Q: The target is competence protein ComFB from Anaerovibrio: MVLKNYMEDYVVDKIERLAPRYPDCCWCEKCKRDVAILALNHLPAKYASTEKGQVFTRVESMERDNEIEIIKQIAEATNIVRAHPRH

The starting nanobody, numbered sequentially like the target, is: QVQLQESGGGLVQAGGSLRLSCAASGGTSVLAVMGWFRQAPGKEREFVAASDAVSGRTYYADSVRGRFTISRDNAKNTVYLEMNSLKPEDTAVYYCAAEEVPLDESRSPSRYEFWGQGTQVTVSS

Predicted structure:
Amino acid sequence: MVLKNYMEDYVVDKIERLAPRYPDCCWCEKCKRDVAILALNHLPAKYASTEKGQVFTRVESMERDNEIEIIKQIAEATNIVRAHPRH
Amino acid sequence: QVQLQESGGGLVQAGGSLRLSCAASGGTSVLAVMGWFRQAPGKEREFVAASDAVSGRTYYADSVRGRFTISRDNAKNTVYLEMNSLKPEDTAVYYCAAEEVPLDESRSPSRYEFWGQGTQVTVSS
């Protein structure tokens, strides 16, 4: 049985894509993890099977409103870490 | 790679109306901020309007407030600019712009990563 919480991978991938847009935030591995944890704790878990290996494609096509919320939580988490890095 | 395509420009008499559209393609993410800038020949590119999907806020330049309305369709990654009561000074190339993250300053063109090629709007007297 293969179950995966794709919100974790999606948030991590989104952070990697968006980090260059926040050059005044520290993006070391610890700070990146702090942003991911803060964002994930405000987002629901999304479990799916990876039977076809294209979980992210299905999520994107069905979850546009959720993507706005994901971007919001990453932005808010980035503002917190930017102001108070714990490295 | 995200690509922006404007449409809906043209020639219109003063007092008339136009509706511009800008569709985003080639990306998989919703664009947090989408907006419009314009540039008349020999002038600097100036802010017109922006829609921030994360905050739900819209922003307008003072010169267009009350006459132009920005809206968006997040499912289509498309932004619209409804332009009413057009004046000759609205004549410009109108550019669509977009950014993947919320912006602390939506009026600055340097804050936007993606740009369209522009659509000409000409308002005759």

A: All structures and binding effects here are computed, not measured.

Q: The first candidate makes S29P, V101T and E113D in the binder. What do the original residues touch, and what happens?

A: Ser29 hydrogen-bonds to the target's Lys14 and Glu67, Val101 rests against its Leu18, Arg21 and Tyr22, and Glu113 forms a salt bridge with that arginine. Predicted affinity falls sharply. No reliable bound arrangement emerges; losing a hydroxyl at 29 or adding polarity at 101 may contribute.

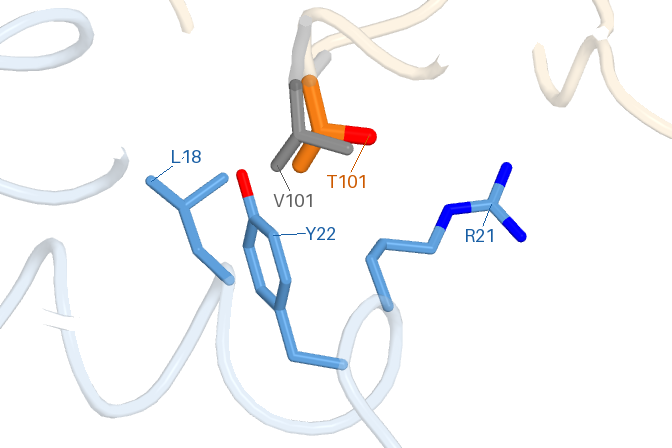
V101T beside target Leu18, Arg21 and Tyr22, with the old side chain gray, the new one orange and target residues blue. Here and below, any dashes link polar atoms that lie close in one sampled model; only those that persist from model to model count as bonds in the text.

Q: What about T28I, A53I and P102E, again on the starting design?

A: Binder Thr28 and Ala53 graze target Glu67 and Ile68 respectively, while Pro102 lies against target Ile71 and Ala75. These replacements are expected to hurt badly. The binder's placement becomes uncertain, possibly because glutamate brings charge to a nonpolar patch.

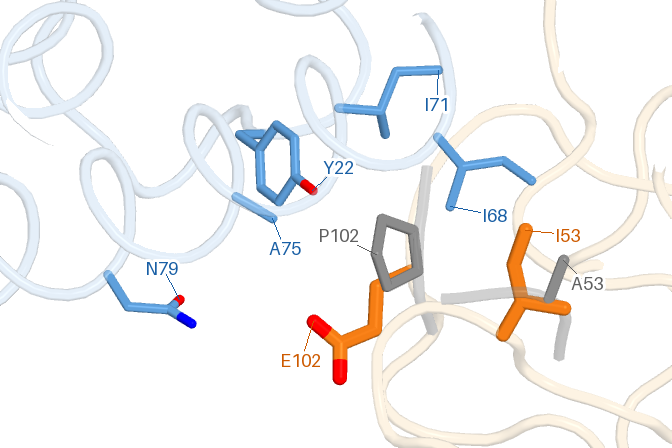
P102E and A53I near target Ile68, Ile71 and Ala75.

Q: How do A32V and E99Q fare?

A: Binder Ala32 just reaches target Ile71, and Glu99 forms a salt bridge with target Arg21. The pair is predicted to strengthen binding, giving a new best design so far. Val32 settles against Ile71, while Gln99 only brushes Arg21. Binder Ser29 gains a hydrogen bond to target Arg17, though Val101 and Pro102 lose their packing with target Leu18 and Ile71. The added nonpolar bulk at 32 plausibly outweighs those losses.

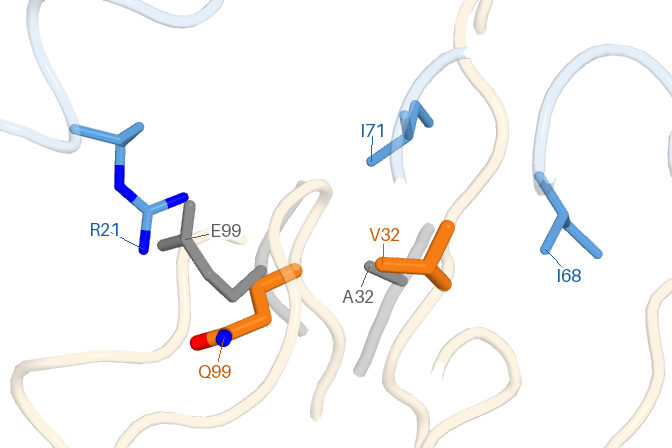
A32V and E99Q with target Arg21, Ile68 and Ile71.

Q: From there, what do V32Y, V101E and R111Q do?

A: Val32 contacts target Ile71, and Val101 target Arg21 and Tyr22. Binder Arg111 makes a backbone hydrogen bond to Arg21, despite their like charges. Predicted affinity drops steeply, so the candidate is discarded. With no dependable complex to inspect, crowding by tyrosine and a misplaced charge at 101 are only possibilities.

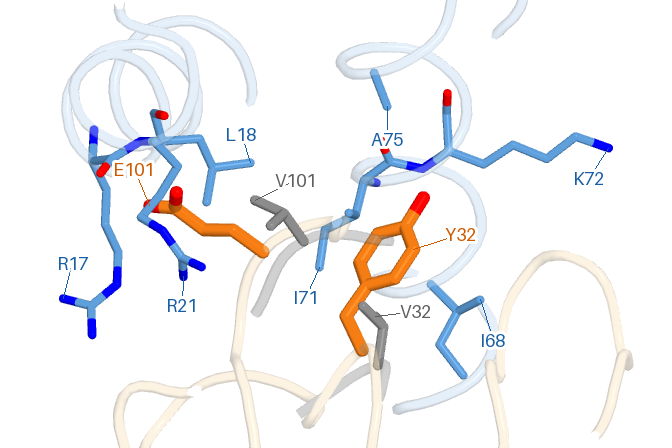
V101E and V32Y laid onto the earlier design's pose, near target Leu18, Arg21 and Ile71.

Q: And T28F, V30I and E113A?

A: Thr28 skims target Glu67, Val30 nestles against target Arg64, Glu67 and Ile68, and Glu113 pairs with target Arg21. Predicted affinity rises, and all three replacements carry forward. Ile30 keeps those neighbours and regains a backbone hydrogen bond to Glu67, while Phe28 and Ala113 make only light contact. Binder Glu100 picks up a salt bridge to Arg21, and both it and Val101 now lean on target Leu18. That rearrangement may compensate for losing Glu113.

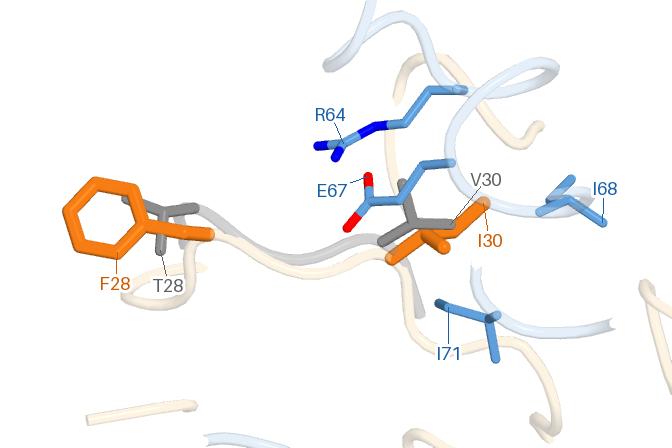
V30I and T28F with target Arg64, Glu67, Ile68 and Ile71.

Q: What comes of V101A with F114L?

A: Val101 covers target Leu18, Arg21 and Tyr22, and binder Phe114 brushes Arg21. The pair is predicted to weaken binding greatly and is dropped. Ala101 and binder Glu100 both lose Leu18, and Leu114 has no lasting contact. New hydrogen bonds from binder Phe28's backbone and Gln99 apparently cannot offset the thinner packing.

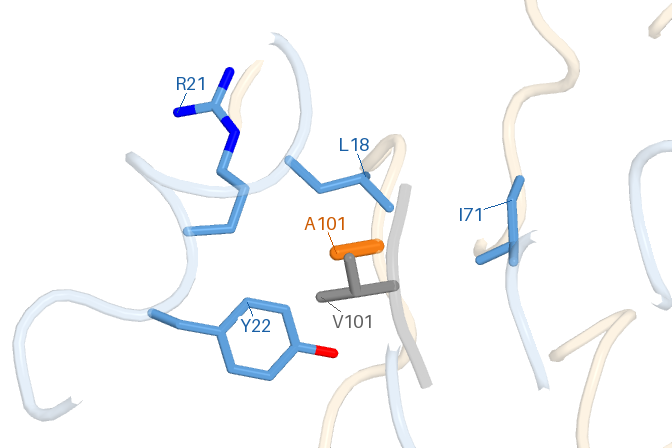
V101A beside target Leu18, Arg21, Tyr22 and Ile71.

Q: What about S29D, L31M and F114Y?

A: Ser29 hydrogen-bonds to target Lys14, binder Leu31 has no steady partner, and Phe114 lightly touches target Arg21. This combination is expected to help and becomes the best design so far. Asp29 forms salt bridges with target Lys14 and Arg17, although it sits near the target's negative Glu67 and binder Glu100 loses its own bridge to Arg17. Binder Tyr114 and Gln99 hydrogen-bond to Arg21, while Met31 finds no regular contact. Better pairing with these positive target residues is the likely benefit.

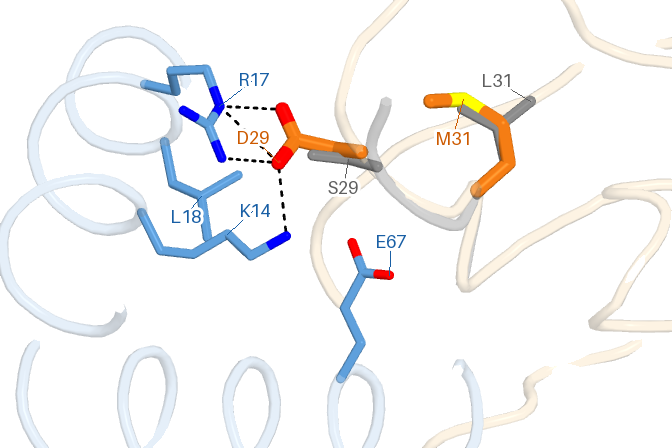
S29D and L31M with target Lys14, Arg17, Leu18 and Glu67.

Q: How does that design respond to F28N and I30Q?

A: Phe28 now rests on target Arg17, and Ile30 on target Arg64, Glu67 and Ile68. Predicted affinity falls, so neither replacement stays. Asn28 makes only glancing contacts, and Gln30 holds on to Glu67 alone. These polar side chains probably cover the surface less well.

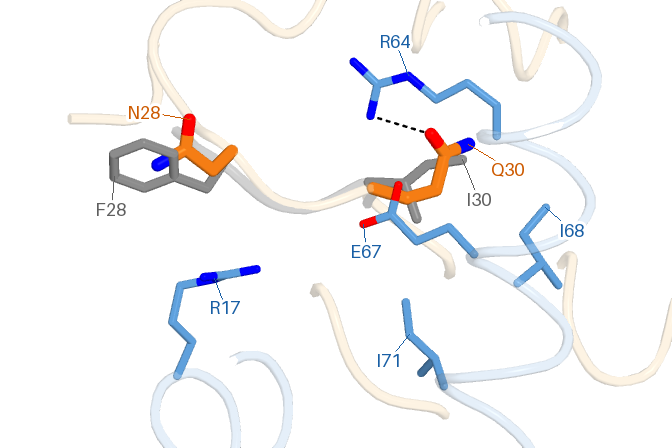
I30Q and F28N near target Arg17, Arg64, Glu67 and Ile68.

Q: Suppose the replacements are D29P, I30V and V54I?

A: Asp29 bridges the target's Lys14 and Arg17, Ile30 contacts its Arg64, Glu67 and Ile68, and binder Val54 leans on its Lys72. Binding is predicted to weaken substantially, and the candidate is set aside. Pro29 touches Arg17 without either salt bridge, binder Phe28 loses its packing there, and Val30 lacks the backbone hydrogen bond. Ile54 still meets Lys72. The missing charge at 29 is a plausible cause.

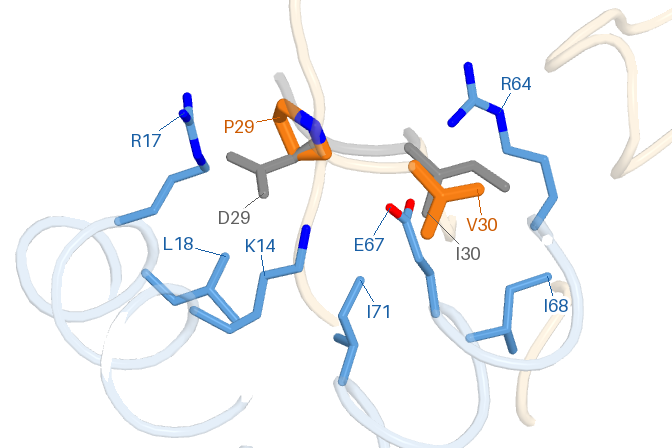
I30V and D29P with target Lys14, Arg17, Glu67 and Ile68.

Q: What happens with D29L and A53G?

A: Asp29 has those salt bridges, and binder Ala53 now sits against target Ile68. A large fall in predicted affinity rules the pair out. Leu29 lies along target Lys14, Arg17 and Leu18, Gly53 scarcely reaches Ile68, and binder Gln99 loses its hydrogen bond. Nonpolar contact may be a poor substitute for charge pairing, though removing alanine's methyl group could also matter.

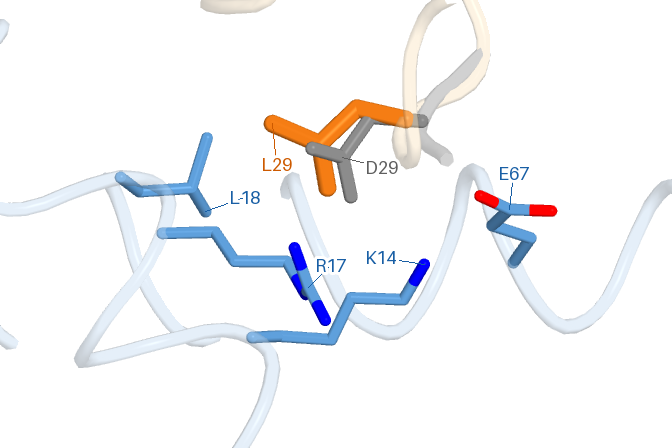
D29L beside target Lys14, Arg17, Leu18 and Glu67.

Q: And V54Y together with V101Y?

A: Val54 touches target Lys72, and Val101 target Leu18, Arg21 and Tyr22. The tyrosines are expected to hurt severely and are not kept. No convincing binding position remains, perhaps because the rings are too large for spaces that suit valine.

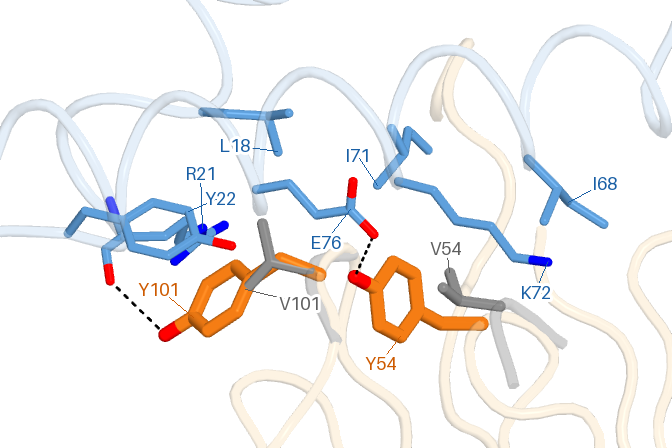
V101Y and V54Y near target Leu18, Arg21, Tyr22 and Lys72.

Q: How about I30V, P102I and Y114F?

A: Ile30 sits against target Arg64, Glu67 and Ile68, Pro102 meets target Ala75, and Tyr114 hydrogen-bonds to target Arg21. Predicted affinity plunges, leaving the best design so far unchanged. The complex is too uncertain for contacts to explain this, but proline's rigidity and tyrosine's hydroxyl are both gone.

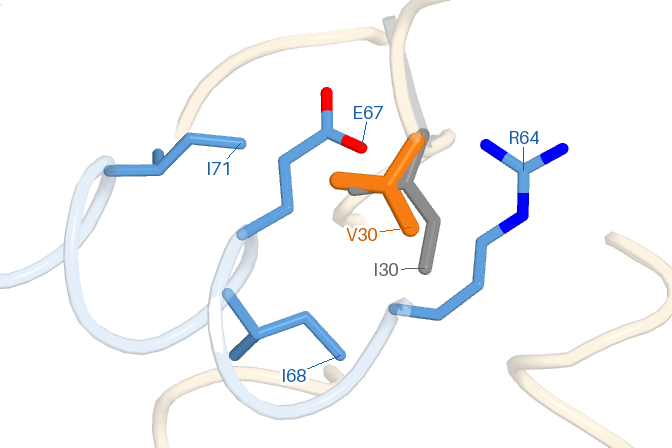
I30V with target Arg64, Glu67, Ile68 and Ile71.

Q: What do V54I and E100T bring?

A: Val54 contacts target Lys72, while Glu100 lies against target Leu18 and Arg21, forming a salt bridge with the latter. The pair is predicted to weaken binding markedly and is rejected. Ile54 adds contact with target Ile68 and Ile71, but Thr100 only skims the surface. Losing glutamate's reach and charge probably costs more than any gain at 54.

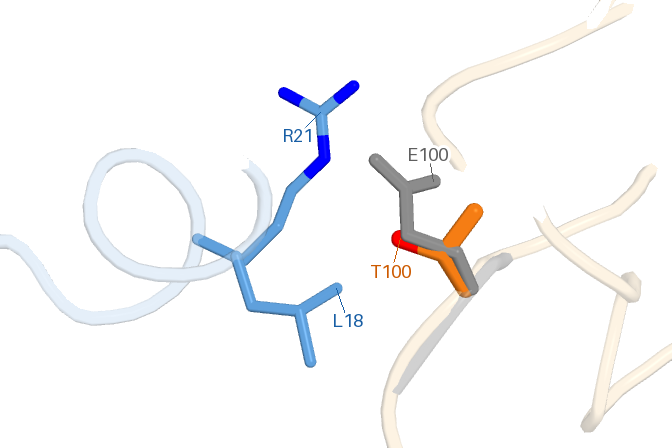
E100T beside target Leu18 and Arg21.

Q: What is the effect of F28W, D29Y and E100M?

A: Phe28 rests on target Arg17, while Asp29 and Glu100 supply the salt bridges to target Lys14, Arg17 and Arg21. Predicted affinity falls a long way, so none is retained. The binder cannot be placed with confidence, which may reflect removing both negative charges opposite a positive surface.

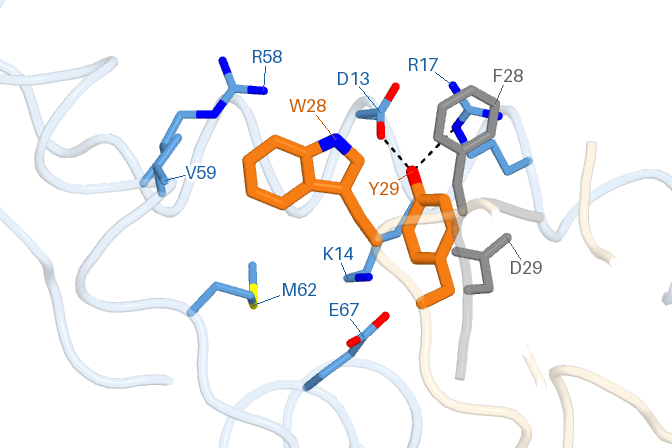
D29Y and F28W near target Lys14, Arg17, Met62 and Glu67.

Q: What about D29S and I30V, both starting residues?

A: Asp29 pairs with target Lys14 and Arg17, and Ile30 contacts target Arg64, Glu67 and Ile68. The reversal is expected to hurt and is not adopted. Val30 keeps the same contacts, including the backbone hydrogen bond, whereas Ser29 offers just a hydrogen bond to Lys14. That points to aspartate's charge, without isolating it.

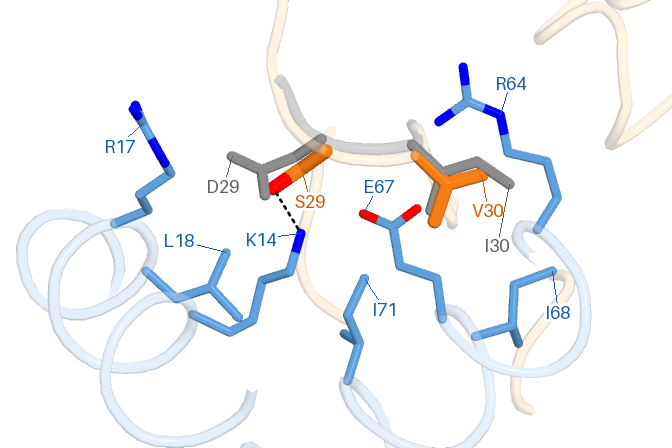
I30V and D29S with target Lys14, Arg17, Arg64 and Glu67.

Q: How do F28N, E100G and P102L turn out?

A: Phe28 touches the target's Arg17, Glu100 its Leu18 and Arg21, and Pro102 its Ala75. Binding is predicted to be far weaker, and the candidate is dropped. There is no trustworthy bound model, but introducing glycine and removing proline could loosen the binder's CDR3 loop.

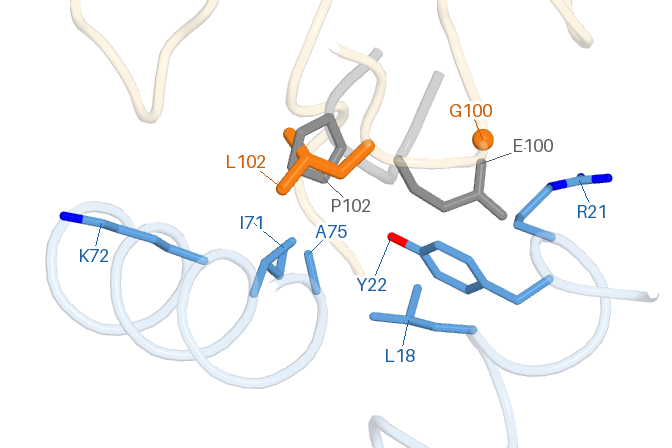
E100G and P102L laid onto the earlier design's pose, near target Leu18, Arg21 and Ala75.

Q: And I30P, V54T and Y114L?

A: Ile30 makes its backbone hydrogen bond to target Glu67, Val54 meets target Lys72, and Tyr114 hydrogen-bonds to target Arg21. Predicted affinity declines, so these are left out. Pro30 and Thr54 preserve the packing, but both hydrogen bonds disappear, which may explain the result. Proline has no backbone NH to donate, and leucine has no hydroxyl.

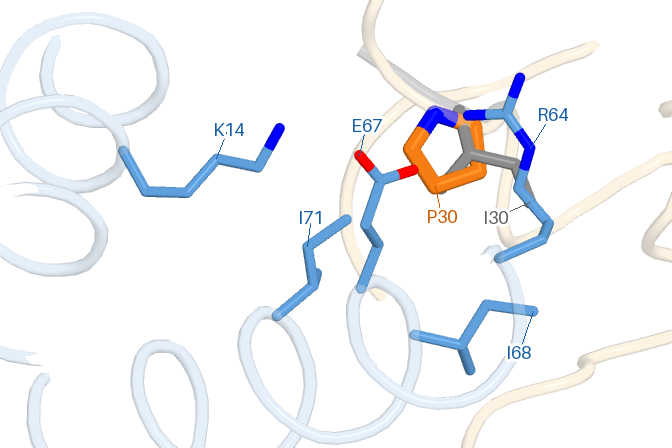
I30P beside target Arg64, Glu67, Ile68 and Ile71.

Q: Which design is best overall?

A: It carries T28F, S29D, V30I, L31M, A32V, E99Q, E113A and F114Y. Its predicted binding is far stronger than the starting design's, with moderate confidence in the modelled interface.

Its sequence is: QVQLQESGGGLVQAGGSLRLSCAASGGFDIMVVMGWFRQAPGKEREFVAASDAVSGRTYYADSVRGRFTISRDNAKNTVYLEMNSLKPEDTAVYYCAAQEVPLDESRSPSRYAYWGQGTQVTVSS

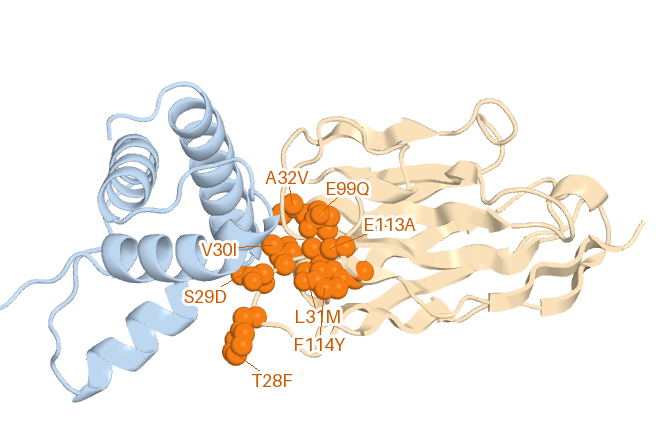
The whole final complex, with the target pale blue, the binder pale orange and side chains that differ from the start as orange spheres.

Q: What does this target want from a binder?

A: The predictions favor acidic and hydrogen-bonding groups facing its positive helix. Binder Asp29 pairs with target Lys14 and Arg17, while binder Glu100, Gln99 and Tyr114 engage target Arg21. Binder Phe28 adds an aromatic surface against Arg17.

Elsewhere they favor compact nonpolar side chains. Binder Val101 covers target Leu18 and Tyr22, and binder Ile30, Val32, Ala53, Val54 and Pro102 line the target helix from Arg64 to Ala75.

Because replacements come in groups, individual preferences are inferences. Still, the predictions argue against removing the charges at binder positions 29 and 100, exchanging Pro102 or Tyr114, putting large rings at 32, 54 or 101, or making 101 smaller or polar.